Biochemist: The target is a bacterial ACT domain-containing protein, with this sequence: MRTECGGLIERNDLCLVEVLAYRWQPGRSCRILGLFADAGIPLCYLTIGNGADGLRNLALCVSRQHFDATAKLLEVIRADHQPRAVDMREPVTILTLYGPHFYERIALASEVYQALCRDGIDTLSLGSSVNSISVVVAEPDAPAAKASFRKRFIWPE

The starting minibinder is: SFFNFEDEDDIVVKAAQILLELSQIAEAAEDDEEFQEYIKENVEELLDEVANSDTKEEVIELFQYIIQNHNPELIKELFEDFAS

The predicted pose of the binder on its target:
């Protein structure tokens, strides 16, 4: 029986930026986002996670039209915040399943991840929020990822 | 403890993540009146939570940036009331 949801959003032609294992300090996460705001680079995906021992992981997506400007910001982030890694991958696609009451379905993010795993699709980033589960995949994998979701999820046209 | 409260910038960044999601979903589901009402309620709850913290001023600037490309009328109205 497929899980019912409200819809699927697909966004293509993106870069995935990951800022991994930087040490928490007052204002640091906001300053990292502020670099993109000050550069006029819109975000289309954002997730922040807590790691062990006071470390943080940040992932965001921007349009590939901002590749050169973003690459310069990654150098600033590396110099000022000393994360364990700063990576950019492109091209990527964001697939977002959304619906009411997603936050009440504790296993839903695991269900999304498992669907892709069963079909051999690498999930580059996963973000769970109040009404959505977003996954980031390599753009060539997007058709297979959508097909994998259709096996487990159903949404109105 | 492992669940020590997060600093103000983590609250702001988490709120930005939620707002970015809700604004994009509201845009994608603009013809679904029932779901729009559900999104409105979630945005109102988000803004109330932020208003009860010491982070409101920082949130106004970041939220304006976050919604600059995904600012459906429902979100715009709620945010204008919040920022006033």
């Amino acid at each position: 029986m497929r899980t019912e949801c409200g819809g699927l959003i697909e966004r293509n032609d993106l870069c995935l930026v990951e800022v991994l294992a930087y040490r928490w300090q007052p204002g640091r996460s906001c300053r990292i986002l502020g670099l993109f705001a000050d550069a006029g680079i819109p975000l289309c995906y954002l997730t922040i996670g807590n790691g062990a021992d006071g470390l943080r992981n940040l992932a965001l997506c921007v349009s590939r039209q901002h590749f050169d400007a973003t690459a310069k910001l990654l150098e600033v982030i590396r110099a000022d915040h000393q994360p364990r890694a700063v990576d950019m991958r492109e091209p990527v696609t964001i697939l977002t399943l959304y619906g009411p009451h997603f936050y009440e379905r504790i296993a839903l993010a695991s269900e999304v991840y498992q669907a892709l795993c069963r079909d051999g699709i690498d999930t580059l980033s996963l973000g769970s929020s109040v009404n959505s589960i977003s996954v980031v995949v390599a753009e060539p994998d997007a058709p297979a990822a959508k097909a994998s979701f259709r096996k487990r999820f159903i949404w109105p046209e | 403890s492992f669940f020590n409260f997060e600093d103000e910038d983590d609250i702001v960044v988490k709120a930005a993540q939620i707002l970015l999601e809700l604004s994009q979903i509201a845009e994608a589901a603009e013809d679904d009146e029932e779901f729009q009402e559900y999104i409105k309620e979630n945005v109102e709850e988000l803004l109330d939570e932020v208003a009860n913290s010491d982070t409101k001023e920082e949130v106004i600037e970041l939220f304006q940036y976050i919604i600059q490309n995904h600012n459906p009328e429902l979100i715009k109205e709620l945010f204008e009331d919040f920022a006033s």

Structural biologist: Every structure and every effect on binding we discuss is computed, not measured.

Biochemist: The first trial changes the binder's Ile25 to Met and Ile66 to Lys. What happens?

Structural biologist: The design ranks far worse. Ile25, in helix 1, originally rests against the target's Tyr98 and Asn131, while Ile66, in helix 3, grazes target Leu43. The variant has no reliable docked position, so its contacts can't be read, and neither replacement can be singled out. The starting design remains the current lead.

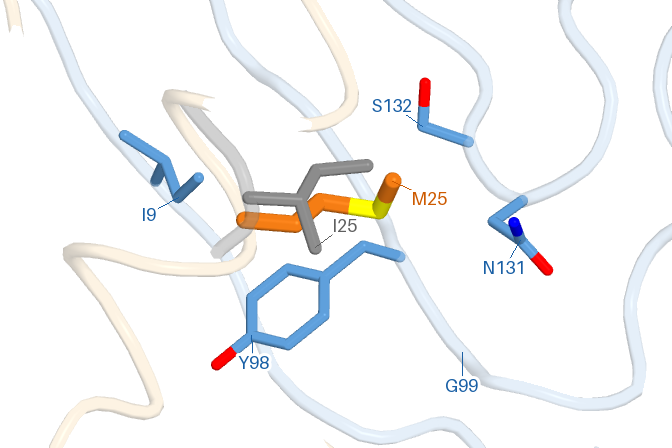
Binder Ile25 to Met near target Tyr98 and Asn131, with the old side chain gray, the new one orange and target residues blue. In every panel, a dashed line is a polar contact in that particular model; the text follows the consensus of the predictions, so the two can differ.

Biochemist: What about Asp7 to Gly in the binder's opening loop?

Structural biologist: Predicted binding is essentially unchanged. Neither residue keeps a steady contact with the target. Elsewhere, binder Asp9 gains a salt bridge to target Arg56 and binder Asp10 meets target Ile48, but binder Asn42 loses its hydrogen bond to target Asn131. The replacement isn't kept.

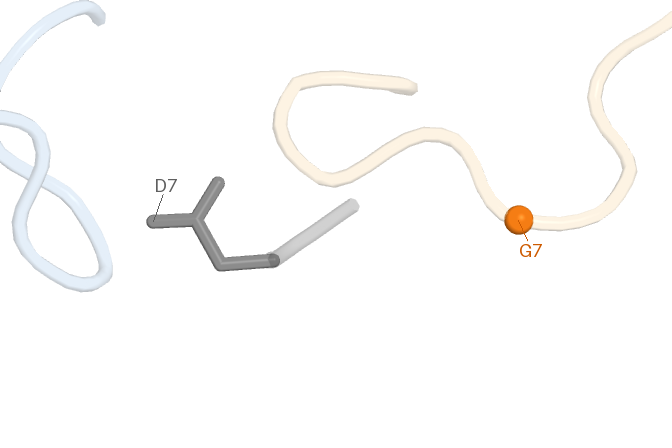
Binder Asp7 to Gly, with the old binder laid onto the new pose and no target residue close enough to draw.

Biochemist: And Glu21 to His together with Ala29 to Leu, both in helix 1?

Structural biologist: The modelled interaction gets much weaker. Glu21 hydrogen-bonds to the target's Ser129 and Ser132. Histidine still touches Ser129 but gives up those bonds for one to the backbone of target Leu46. Leu29 lies against target Tyr98, as alanine does. A carboxylate may suit the serine hydroxyls better, though the bulkier leucine could also be responsible.

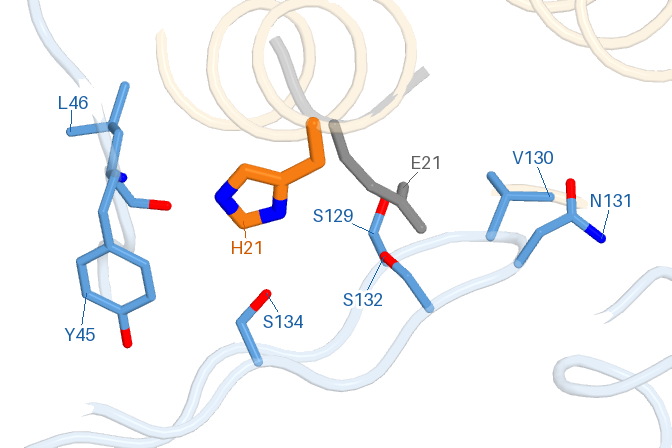
Binder Glu21 to His, with target Leu46, Ser129 and Ser132.

Biochemist: How does the binder fare with Asp7 to Ile?

Structural biologist: That is predicted to impair binding. Isoleucine has no lasting target contact either, so the contacts don't explain it. Since glycine is tolerated, losing the charge seems an insufficient reason; perhaps a branched, hydrophobic side chain suits this loop poorly.

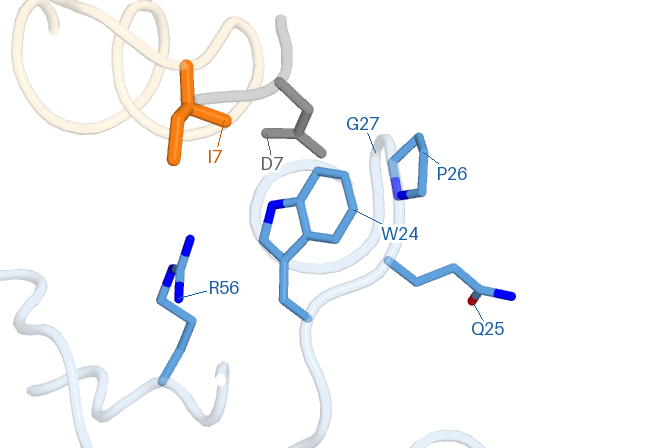
Binder Asp7 to Ile, near target Trp24, Gly27 and Arg56.

Biochemist: The next trial pairs Gln24 to Trp with Tyr65 to Lys.

Structural biologist: It ranks worse. In helix 1, tryptophan preserves glutamine's contact with target Arg11 and the hydrogen bond to the backbone of target Cys44. In helix 3, Tyr65 covers the target's Phe36, Ala37, Ile41 and Leu43 and bonds to the Ile41 backbone. Lysine retains only Ala37, adding a salt bridge to target Asp38. Uncovering that hydrophobic patch is a plausible cost, although the trial doesn't isolate it.

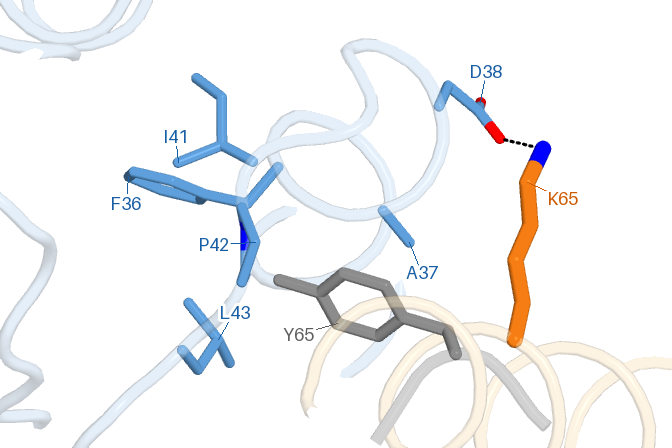
Binder Tyr65 to Lys, with target Phe36, Ala37, Asp38, Ile41 and Leu43.

Biochemist: What do Glu6 to Ala and Ile66 to Leu do?

Structural biologist: Together they are expected to hurt. Binder position 6, in the loop, makes no steady target contact either way. Leu66 sits more fully against target Leu43 than isoleucine does, and binder Asp9 picks up target Ser29. Those added contacts offer no explanation for the decline.

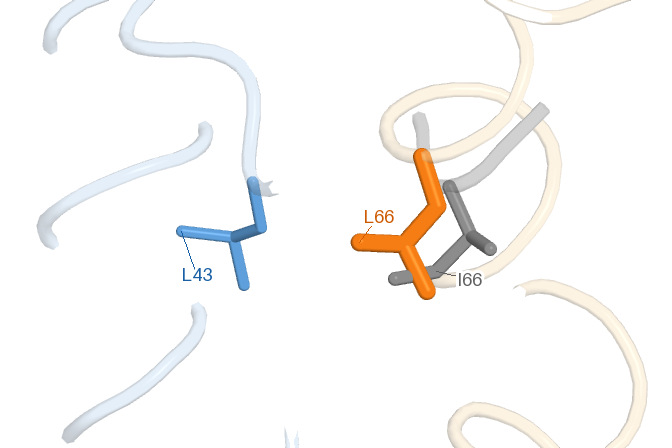
Binder Ile66 to Leu, beside target Leu43.

Biochemist: Suppose the binder takes Gln17 to Leu and Tyr38 to Arg.

Structural biologist: The pair is predicted to impair binding severely. Leu17 keeps glutamine's contacts with target Leu46 and Thr47. Tyr38, in helix 2, leans on target Pro100 and Asn131 and hydrogen-bonds to Asn131 and the His101 backbone, whereas arginine only brushes target Pro100 and Tyr103. Binder Tyr65 also loses target Phe36. The missing bonds may matter, but so may leucine's lack of a polar group.

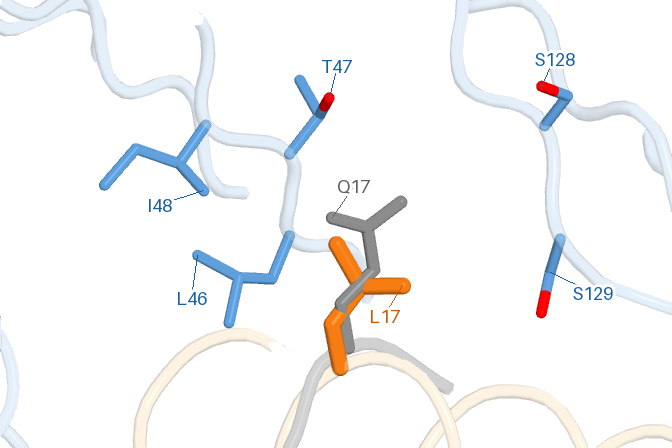
Binder Gln17 to Leu, with target Leu46, Thr47, Ile48 and Ser128.

Biochemist: And Glu6 to Gln with Lys14 to Met?

Structural biologist: The ranking hardly moves. Gln6 has no steady partner, and Met14, in helix 1, only skims target Ile48, which lysine lies against. Binder Gln68 and His70 gain contacts with target Pro42 and Arg11, respectively, while binder Tyr38 loses its bond to target Asn131. The starting design is still the current lead.

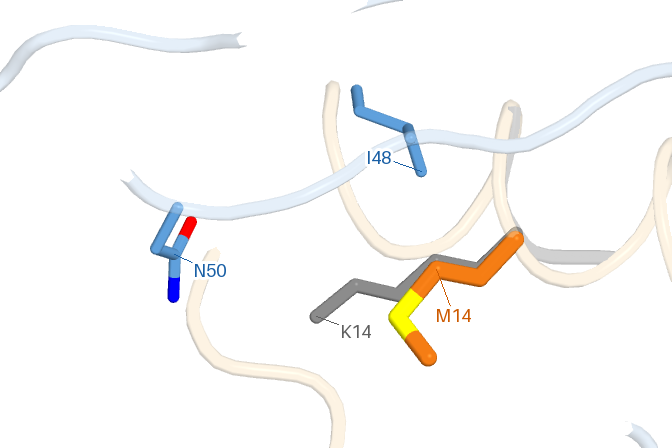
Binder Lys14 to Met, near target Ile48 and Asn50.

Biochemist: What comes of Phe2 to Tyr and Asp9 to Pro, both in the opening loop?

Structural biologist: The modelled interaction gets stronger, and this becomes the current lead. Position 2 has no steady target contact before or after. Asp9 touches target Gly27, but proline settles against target Trp24 and Arg56. Binder Glu8 gains a salt bridge to Arg56 and binder Asp10 reaches target Ile48, though binder Tyr38 loses its bond to target Asn131. Proline may stiffen the loop and offer the tryptophan a nonpolar surface, but the credit belongs to the pair.

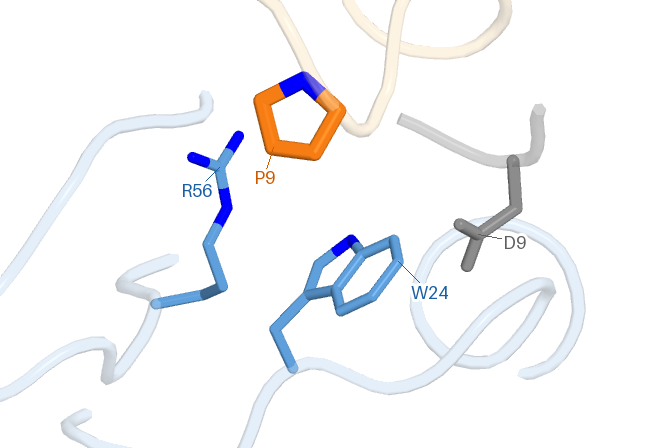
Binder Asp9 to Pro, with the old binder laid onto the new pose, beside target Trp24 and Arg56.

Biochemist: On that design, what does Tyr38 to Glu do?

Structural biologist: It is predicted to improve binding. In the current lead, the tyrosine merely rests on target Pro100. Glutamate keeps that contact, adds target Tyr103, and hydrogen-bonds to the target's Tyr103, Asn131 and His101 backbone. Binder Gln17 also gains a bond to the backbone of target Ser128, and binder Glu21 nestles against target Ser129. The site appears to offer hydrogen-bond donors that a carboxylate can satisfy. Glu38 joins Tyr2 and Pro9 in the current lead.

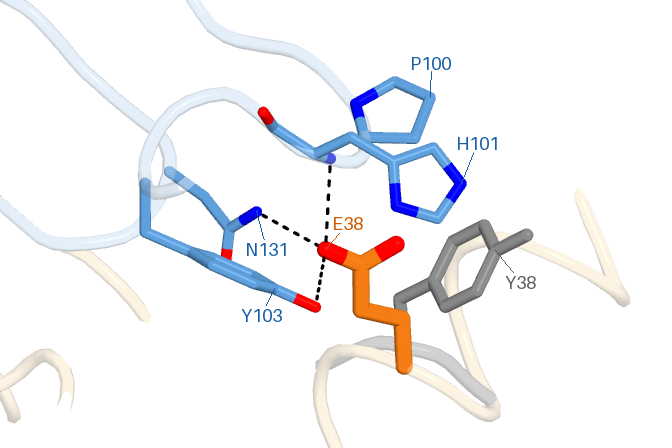
Binder Tyr38 to Glu, with target Pro100, His101, Tyr103 and Asn131.

Biochemist: How about Gln24 to Ile and Ile25 to Val?

Structural biologist: They rank about level with the current lead and aren't adopted. Ile24 trades glutamine's bond to the target's Cys44 backbone for contact with target Arg11. The smaller Val25 keeps target Tyr98 but loses Asn131. Binder Gln17 also drops its bond to the backbone of target Ile48, so the interface seems able to absorb some losses.

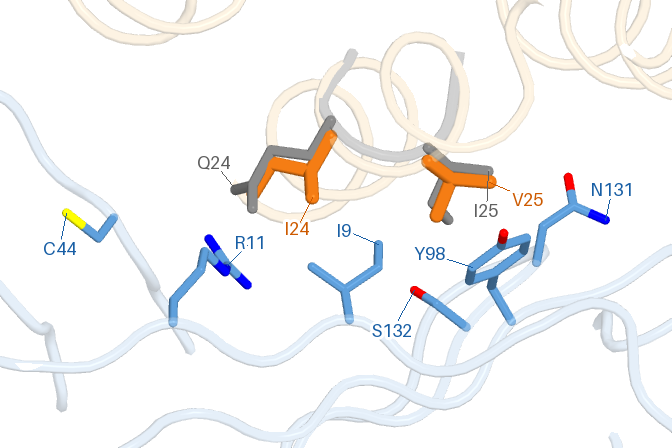
Binder Gln24 to Ile and Ile25 to Val, with target Arg11, Cys44, Tyr98 and Asn131.

Biochemist: And Asn42 to Phe, in the binder's helix 2?

Structural biologist: No real change in binding is predicted. Asparagine hydrogen-bonds to target Asn131, while the phenyl ring spreads over target Tyr103, Val130 and Asn131. Binder Leu22 shifts from Asn131 to Val130. The added packing may simply offset the lost bond, and the current lead stands.

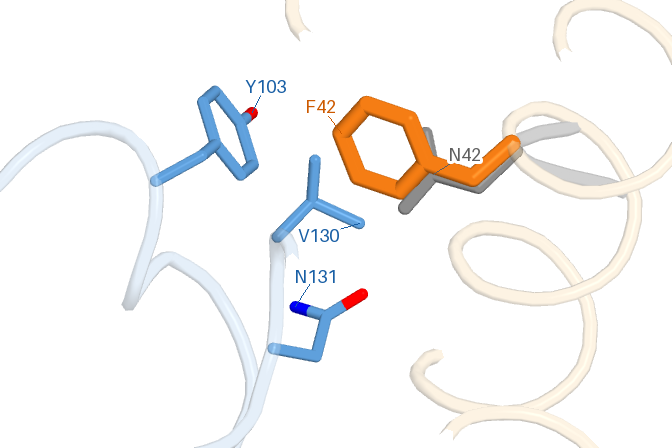
Binder Asn42 to Phe, with target Tyr103, Val130 and Asn131.

Biochemist: What if Ile18 to Tyr is combined with Phe35 to Ile?

Structural biologist: The modelled interaction stays about as strong. In helix 1, Ile18 grazes target Ser129 and Val130, and tyrosine makes fuller contact with Ser129. In helix 2, Phe35 spans the target's Tyr98, Gly99, Pro100 and Asn131, of which isoleucine keeps Tyr98 and Pro100. With other contacts both appearing and vanishing, gains and losses may cancel. Neither replacement is retained.

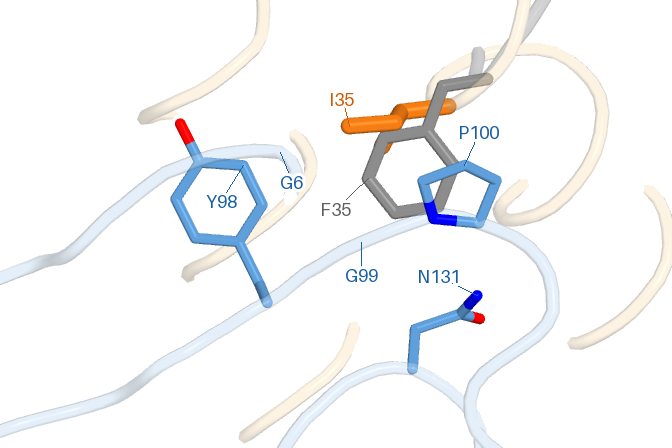
Binder Phe35 to Ile, with target Tyr98, Gly99, Pro100 and Asn131.

Biochemist: What about the binder's Ile25 to Leu alone?

Structural biologist: It is expected neither to help nor to hurt. Leucine meets target Tyr98 and Asn131 just as isoleucine does, although binder Ala28 loses touch with Tyr98. Either branched hydrophobic shape seems to fit, and Ile25 stays.

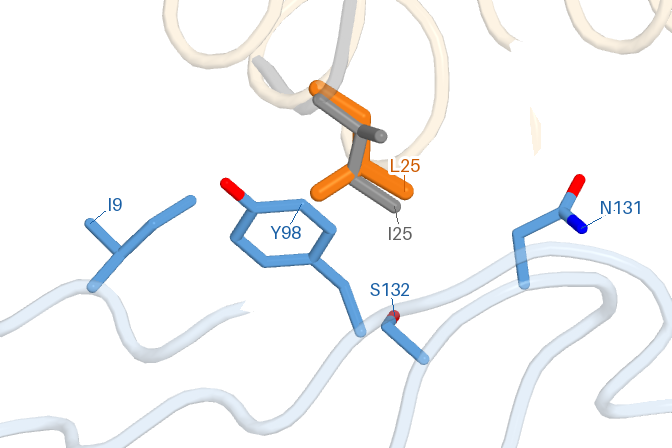
Binder Ile25 to Leu, with target Tyr98 and Asn131.

Biochemist: Another trial combines Lys14 to Val with Asn42 to Phe.

Structural biologist: Its ranking is much the same as the current lead's. Valine has only a glancing contact with target Ile48, less than lysine's, and Phe42 again exchanges a hydrogen bond for contact with target Tyr103, Val130 and Asn131. Since Phe42 alone is neutral, Lys14 probably contributes little. Neither is carried forward.

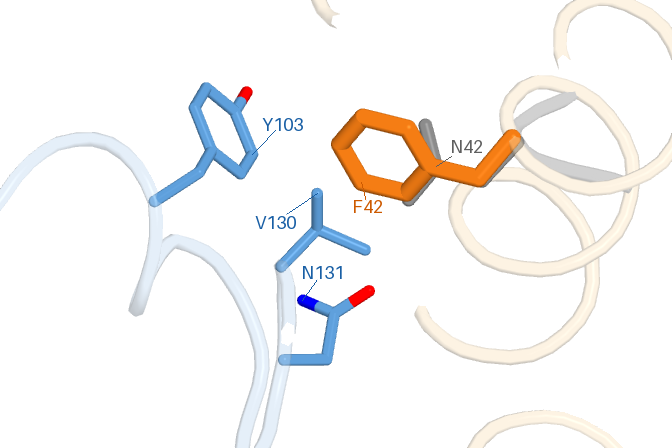
Binder Asn42 to Phe, from the pairing with Lys14 to Val, beside target Tyr103, Val130 and Asn131.

Biochemist: And the binder's Asn42 to Gln?

Structural biologist: Predicted binding holds steady. The longer amide keeps the bond to target Asn131 and reaches target Val130. A few contacts fade elsewhere, including binder Gln17's bond to the backbone of target Ser128. Position 42 appears to accept amide and aromatic side chains alike, and asparagine stays.

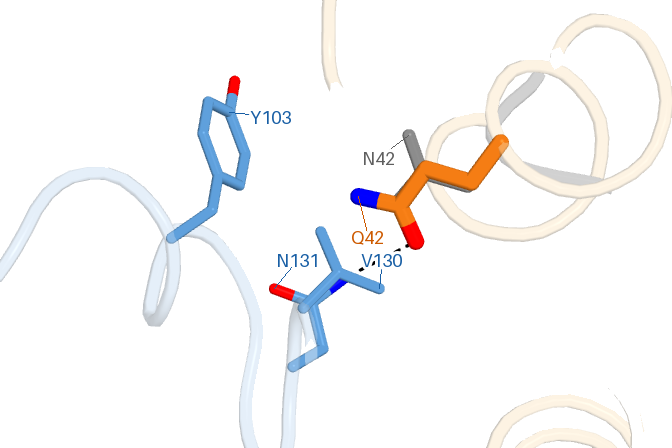
Binder Asn42 to Gln, with target Tyr103, Val130 and Asn131.

Biochemist: Which design comes out best overall?

Structural biologist: The one carrying Phe2 to Tyr, Asp9 to Pro and Tyr38 to Glu. It ranks better than the start and has a confidently predicted interface. Its sequence is: SYFNFEDEPDIVVKAAQILLELSQIAEAAEDDEEFQEEIKENVEELLDEVANSDTKEEVIELFQYIIQNHNPELIKELFEDFAS

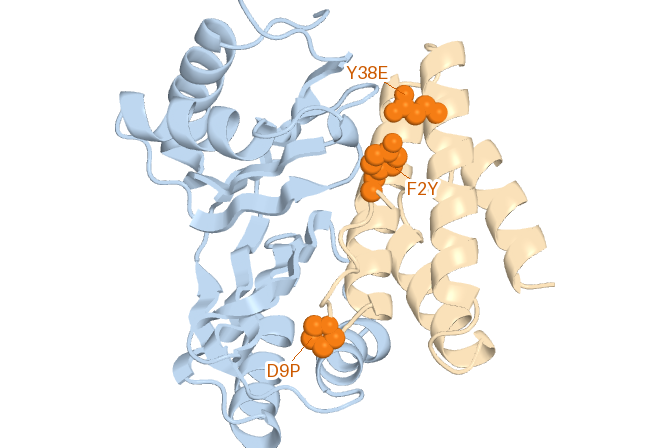
The final complex, with the target pale blue, the binder pale orange and the side chains that differ from the start as orange spheres.

Biochemist: So what does this target want from a binder?

Structural biologist: The predictions favor hydrophobic coverage with well-placed hydrogen-bond acceptors. The clearest preference is glutamate at binder position 38, facing the target's His101 backbone, Tyr103 and Asn131. In the opening loop, they favor Pro9, introduced with Tyr2, against target Trp24, with binder Glu8 and Asp10 pairing with target Arg56.

Along helix 1, the modelled interface uses Val13 against target Leu33 and Ile48, Gln17 bonding to target backbone, Leu20 against target Leu43 and Tyr45, and Glu21 beside the target's serines. A branched hydrophobic residue at binder position 25 joins Phe35 at target Tyr98, and the binder's aromatic Tyr65 covers the patch around target Phe36. Binder positions 14 and 42 look permissive.

The predictions disfavor isoleucine at binder position 7. They also warn against the pairs Met25 with Lys66, His21 with Leu29, Leu17 with Arg38, Trp24 with Lys65, and Ala6 with Leu66, without showing which member is responsible. Extra contact alone doesn't ensure a stronger modelled interaction.